# Designing a minibinder against a DUF2971 protein

The target was a DUF2971 domain-containing protein from Alphaproteobacteria, possibly a single domain of a longer chain. The site centred on a strand near its C-terminus, together with the neighbouring helices and loops.

Target sequence: MKLIFKYFLEERLDDVFLRDGHVGIKCSLPQEYNDPYELFLGVDFDQGSELLATYSEVVQEIPSQLTSCFSKSPVVAPMWAHYANDHRGFVIGFDVAQFQEAFPELLVREISYLQRPSESLVGFTEMAAHRRKPRDAMRLRDAVRYHSYFSKYKEWSYEQEVRAVNFEDYVEDVHGHKIIYVPKQCVAVVVAGAKSTERPFRKELSG

Starting minibinder, 68 residues: MRAELEHEGEFLEVEVVVREDNDERIIYSLRDDDGNLVLFIPIFKRFGLSLEDVLSFFGITIRFLDHH

In silico complex, binder last:
């Protein structure tokens, strides 16, 4: 069995459990990320200006899509007696198979962590720019999109990120935020720290 | 039930309390020697996870102390 985890700050408790029997997860567009270069991981700035311009054109044509980020291994753990006061939040572990069954059109993938820009992204970009057959060109542009959404530089590998993309048909607008409501059937475990109250989790996740 | 948690070479003795145990889920509270809640862990049984499995996702090893 494979789990993906999402960490929530304590103040998100009311928002996360707003809908009975569900977990509300915020989805974001790439421009809301803290790393402005996240979609440009396939660029090797040593490769000359023509290739860089071609890659930039293909990346700019990739539709902005709603994403949410999970982890294979939670990066925050409520710690022992002397750390418990500083960890205010909770982690929810979702079963990947149940999550994908509930949302079959989501692309859910582990992040590939790169030491340097991917030469395969550069190669796909060149081939896509020169292909005459629409199916071949589309396949190559999809490969560029896939690698761009599911790659990061290796210094981020401590996150062990699993990214989900393509939420547009599943989200609801809630006070200006794009929220997907995940059924409780997808929830395998909750881990809450010392400062968290146990009462909401007993109520909100009851069968 | 008494247990010892280990994380990155640090140890904490806890009391493991089962708060709920039904057909759907089991809920653990782990408390320190002063009675402070350290962790609160609902586990849904259909996925076959043990407390040990869940703690291992956080890099925490649990050893139940000899009490039998």
């Amino acid at each position: 069995m494979k789990l993906i985890f999402k960490y929530f700050l304590e103040e998100r408790l009311d928002d996360v459990f707003l809908r009975d029997g569900h977990v509300g997860i915020k989805c974001s567009l790439p421009q809301e990320y803290n790393d402005p270069y996240e979609l440009f991981l396939g660029v090797d700035f040593d490769q000359g200006s023509e290739l860089l311009a071609t890659y930039s054109e293909v990346v700019q044509e990739i539709p902005s899509q709603l994403t949410s980020c999970f982890s294979k291994s939670p990066v925050v753990a409520p710690m022992w007696a002397h750390y418990a006061n500083d960890h205010r939040g909770f982690v929810i572990g979702f079963d990947v198979a149940q999550f994908q069954e509930a949302f079959p059109e989501l692309l859910v993938r582990e992040i590939s962590y790169l030491q340097r820009p991917s030469e395969s992204l550069v190669g796909f970009t060149e081939m896509a720019a020169h292909r005459r057959k629409p199916r071949d060109a589309m396949r190559l542009r999809d490969a560029v999109r896939y690698h761009s959404y599911f790659s990061k530089y290796k210094e981020w590998s401590y996150e062990q990120e699993v990214r989900a993309v393509n939420f547009e048909d599943y989200v609801e607008d809630v006070h200006g935020h794009k929220i997907i409501y995940v059924p409780k059937q997808c929830v395998a475990v909750v881990v809450a720290g010392a400062k968290s109250t146990e009462r909401p989790f007993r109520k909100e996740l009851s069968g | 039930m008494r247990a010892e948690l280990e994380h990155e070479g640090e140890f904490l003795e806890v009391e493991v309390v089962v708060r709920e145990d039904n057909d759907e889920r089991i809920i653990y509270s782990l408390r320190d020697d002063d009675g402070n809640l350290v962790l609160f862990i609902p586990i849904f049984k259909r996925f076959g996870l043990s407390l040990e499995d869940v703690l291992s996702f956080f890099g925490i090893t649990i050893r139940f102390l000899d009490h039998h």

All structures and binding outcomes described here were computed, not measured. Each mutant carried one edit and was compared with the template, the best design up to that point.

In the starting model, the binder's fourth strand paired with the target's backbone at Ala188, Val190 and Ala192. The following loop and helix lay against the target's N-terminal residues and nearby sheet, while the second and third strands faced its C-terminal helix and tail.

## The loop after the paired strand, and the neighbouring strands

The F47N mutant came out far behind in the prediction. Binder Phe47, in the loop after the paired strand, had rested against target Met1, Asp95, Gln98 and Ala188. With asparagine there, no reliable bound arrangement emerged. A small polar amide probably could not replace the broad surface of the ring.

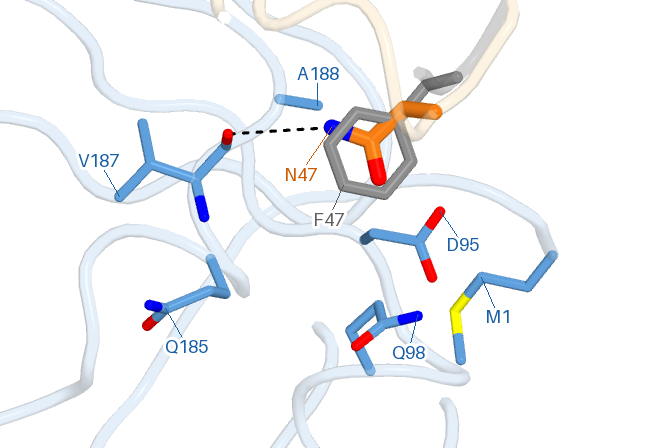
F47N near target Met1, Asp95, Gln98 and Ala188, with the old side chain gray, the new one orange and target residues blue. Only one of the repeated predictions is pictured each time, with dashes for its possible hydrogen bonds; some don't hold up in repeat predictions, and the text doesn't count them.

R19V, in the second strand, came out ahead in the prediction and became the template. Binder Arg19 had formed a salt bridge with target Glu198 but also lay close to the positive Arg202. Valine gave up the bridge and nestled against Arg202. Relief of repulsion may have outweighed the lost pairing, and valine also suits strands, although contacts shifted elsewhere too.

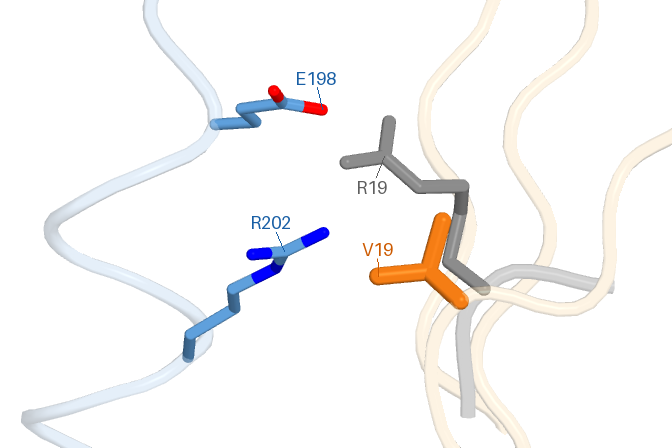
R19V with target Glu198 and Arg202.

With I27E, the prediction stayed about level, and the template was kept. Binder Ile27, in the third strand, only grazed target Arg202. Glutamate brushed Arg202 and Leu205 without forming a salt bridge, so the nearby opposite charge brought no evident benefit.

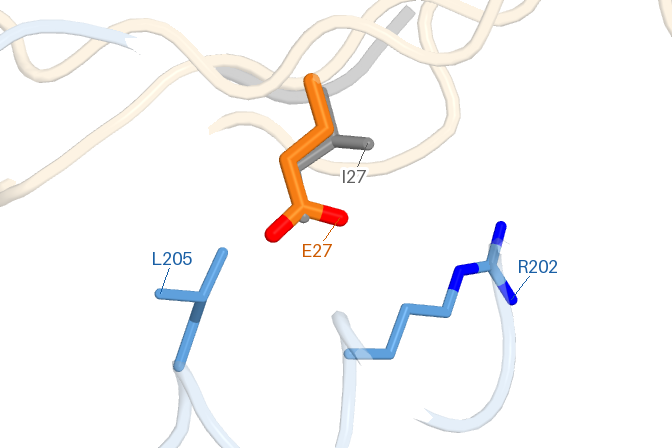
I27E with target Arg202 and Leu205.

## The helix and the loops

V54T fell far behind the template in the prediction. Valine at this position in the binder's helix had packed against target Val189, whereas the mutant could not be placed on the target with confidence. Threonine has nearly the same shape but swaps a methyl for a hydroxyl, which suggested that this contact needed to stay nonpolar.

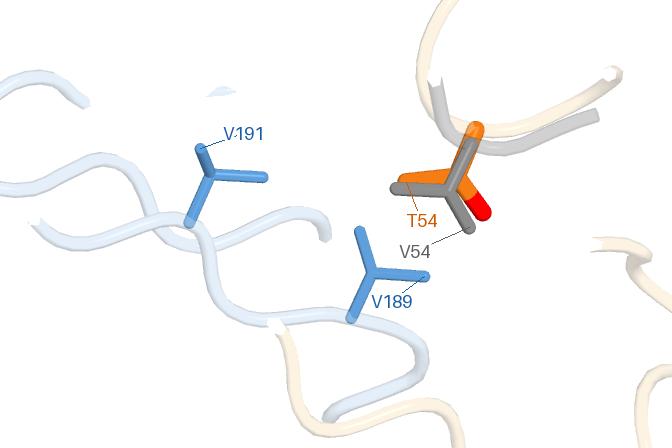
V54T with target Val189 and Val191.

The prediction also put L49K far behind. Binder Leu49, in the loop before the helix, made only glancing contact with target Leu3 and Ala188, yet the lysine mutant had no dependable binding mode. Such light contacts did not explain the size of the loss. The charge may have disturbed the nonpolar surroundings or the binder's own packing.

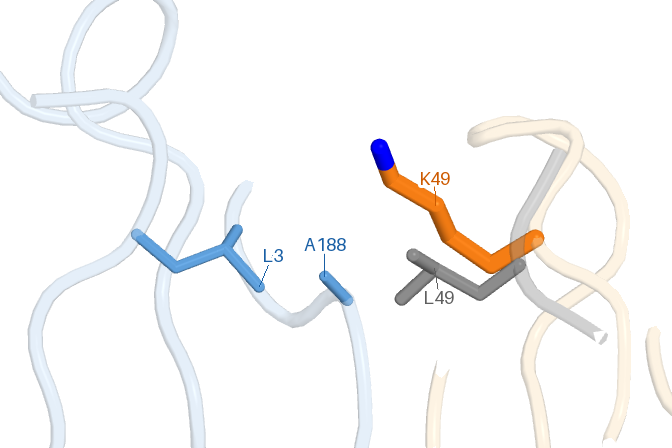
L49K with target Leu3 and Ala188.

E24Q came out behind in the prediction. From the loop before the third strand, binder Glu24 had hydrogen-bonded to the backbone of target Gly207. Glutamine merely leaned on that residue. Losing the hydrogen bond, along with the negative charge, plausibly accounted for the setback.

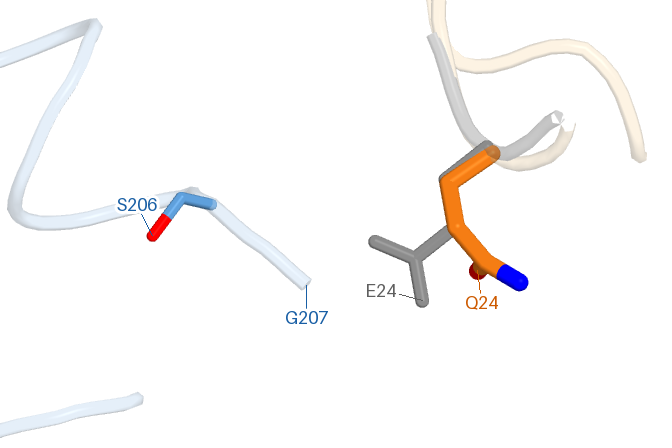
E24Q with target Ser206 and Gly207.

## The paired strand and the target's tail

For F44E, the predicted result was far behind the template. Binder Phe44 had paired its backbone with target Ala188 while its ring covered Val187, Ala188 and Leu205. No convincing complex was found with glutamate. Burying a carboxylate among these nonpolar groups would probably have been costly.

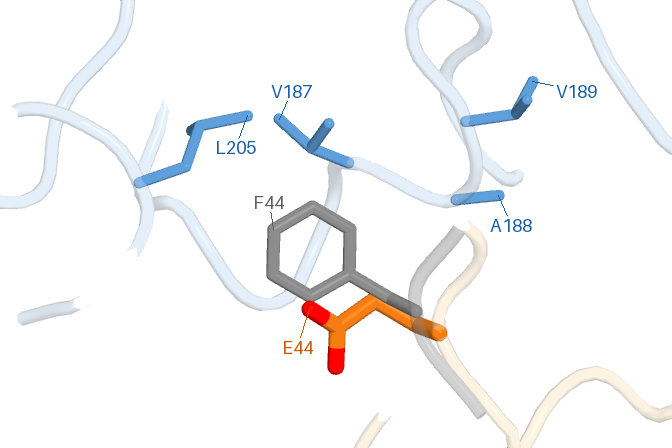
F44E with target Val187, Ala188, Val189 and Leu205.

R25E likewise landed far behind in the prediction. Binder Arg25, in the third strand, had donated hydrogen bonds to the backbone of target Arg202 and Leu205 and packed against Arg202 and Ser206. Glutamate made only a hydrogen bond to Ser206. A carboxylate cannot donate to backbone carbonyls, so the edit probably loosened the hold on the target's tail.

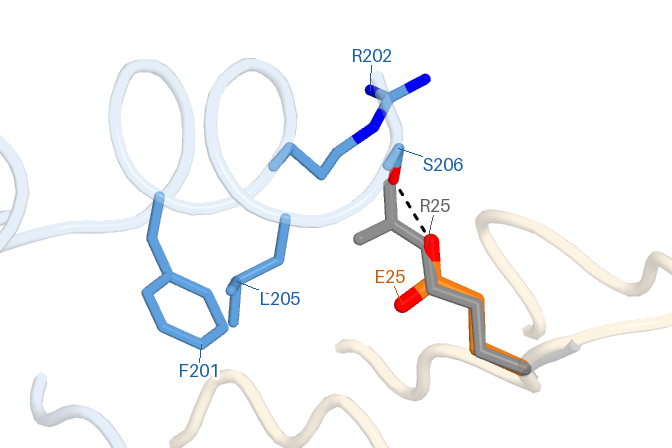
R25E with target Phe201, Arg202, Leu205 and Ser206.

P42I moved ahead in the prediction, and the template now carried both R19V and P42I. Binder Pro42, within the paired strand, had packed on target Val190 and shared a backbone hydrogen bond with it. Isoleucine preserved both interactions and also reached target Phe201. The added nonpolar contact and a greater preference for strands were likely contributors. Binder Arg25 also gained a hydrogen bond to the backbone of target Glu204.

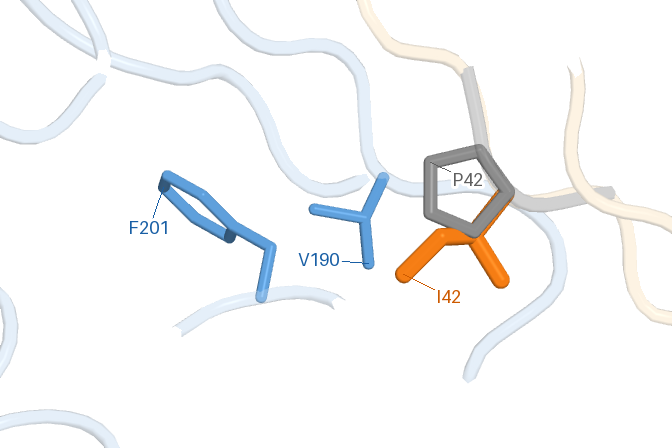
P42I with target Val190 and Phe201.

## The loop before the paired strand, and the helix end

L37H ran about even with the template in the prediction and was not carried forward. Binder Leu37, in a loop, had skimmed target Gly193, Ala194 and Ser196. Histidine lay against Lys195 and Glu198 and hydrogen-bonded to the latter. At this probably exposed edge, the new bond may have done little more than replace one to water.

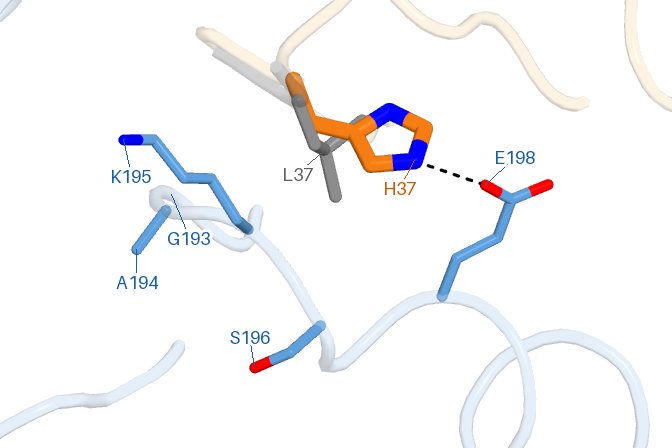
L37H with target Gly193, Ala194, Lys195, Ser196 and Glu198.

F58G left the prediction essentially unchanged, so the template stood. Phe58, in the binder's helix, had packed against target Pro74, Val91 and Val191, while glycine hardly reached Ser73, Pro74 and Val75. Other contacts rearranged: binder Glu20 gained a salt bridge with target Arg202, and binder Glu24 lost one with target Lys184. The contacts did not clearly explain why the ring was dispensable.

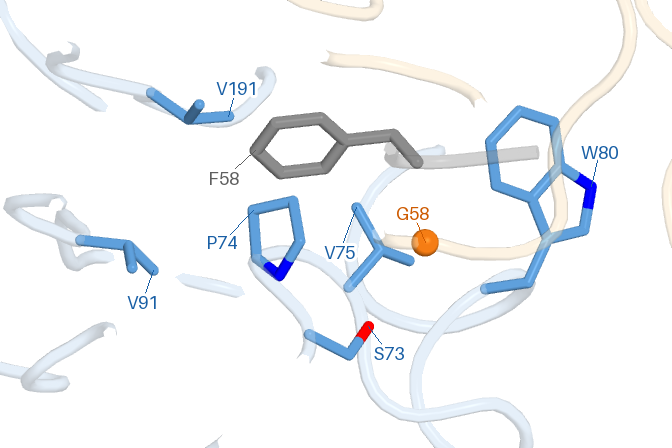
F58G with target Ser73, Pro74, Val75, Val91 and Val191.

L37Y came out neither ahead nor behind in the prediction and was set aside. The faint contacts of binder Leu37 gave way to a tyrosine with no persistent target partner. Leucine, histidine and tyrosine had fared alike, suggesting that this position contributed little.

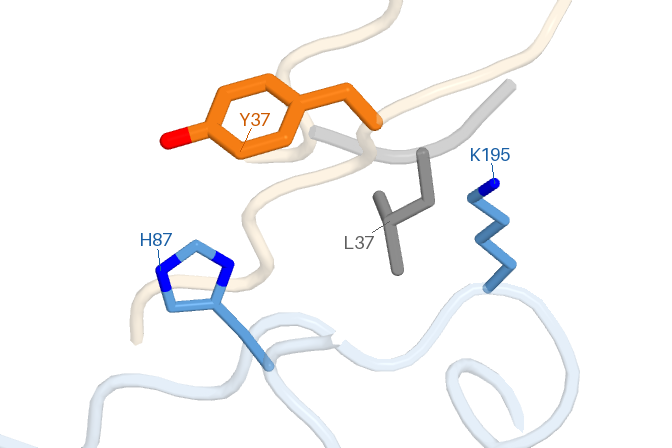
L37Y with target His87 and Lys195, the old binder overlaid on the new pose.

The prediction placed F58Y roughly level, and the template again remained. Like the phenylalanine, binder Tyr58 packed on target Pro74 and Val191, but it met Met79 in place of Val91. Binder Leu12 and Val38 also picked up contacts with target Tyr83. Since glycine had done about as well, this position appeared tolerant of very different side chains.

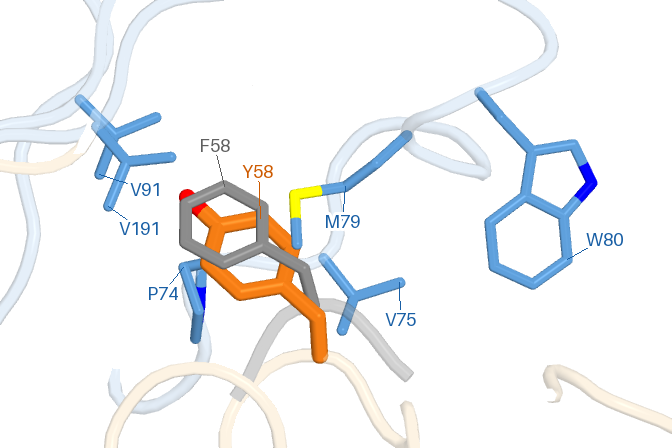
F58Y with target Pro74, Met79, Val91 and Val191.

## The middle of the third strand

I27A made no appreciable difference to the prediction and was not kept. In this template binder Ile27 had no lasting contact with the target, and neither did alanine. Together with the glutamate mutant, this suggested that the position lay outside the working interface.

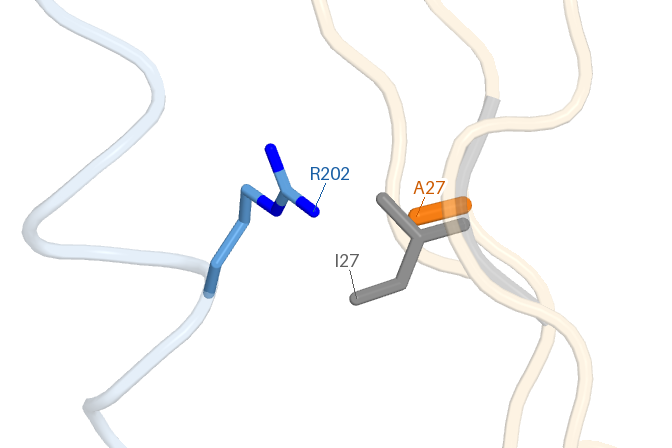
I27A with target Arg202.

S29N drew about level in the prediction, leaving the template in place. Binder Ser29 had only just reached target Glu198, and the longer asparagine hydrogen-bonded to it. Meanwhile, binder Val19 lost its contact with target Arg202. As with His37, a new bond to Glu198 brought no net gain.

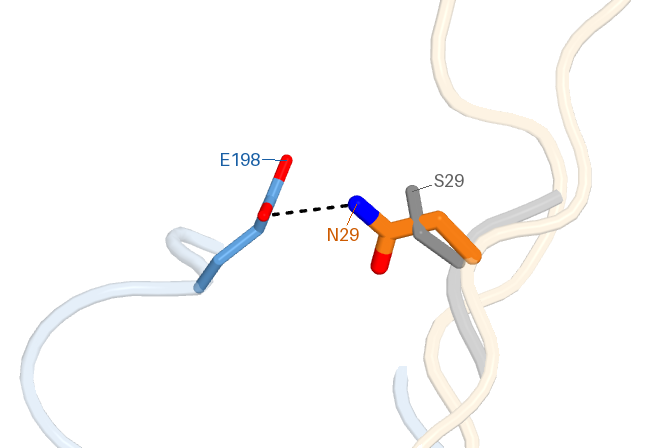
S29N with target Glu198.

## The assembled interface

The best design combined R19V and P42I. It came out far ahead of the starting design in the prediction, with a confidently modelled interface.

Final sequence: MRAELEHEGEFLEVEVVVVEDNDERIIYSLRDDDGNLVLFIIIFKRFGLSLEDVLSFFGITIRFLDHH

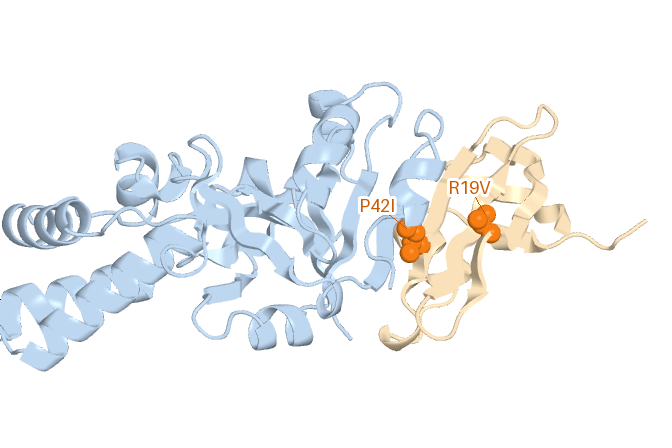
The whole final complex, with the target pale blue, the binder pale orange and the side chains that differ from the start as orange spheres.

## What the target wants from a binder

The predictions favored a binder strand paired with target Ala188, Val190, Ala192 and Ala194 and lined with nonpolar side chains. Binder Phe44 covered target Val187 and Leu205, and isoleucine was preferred to proline at position 42, against target Val190 and Phe201. Binder Phe40 and Ile41 added packing but were never varied. Beyond the strand, the models favored the ring of binder Phe47 near target Met1 and Ala188, a nonpolar residue at 49, and valine at 54 against target Val189.

Toward the target's C-terminus, the preferred binder residues were an arginine at 25 to bond with the backbone, a glutamate at 24, which finally paired with target Lys184, and valine rather than arginine at 19, beside target Arg202.

The edits to avoid, according to the predictions, put polar or charged groups at binder positions 44, 47, 49 or 54, reversed the charge at 25 or removed it at 24. Positions 27, 29, 37 and 58 tolerated the substitutions tried, and extra hydrogen bonds to target Glu198 offered no predicted advantage.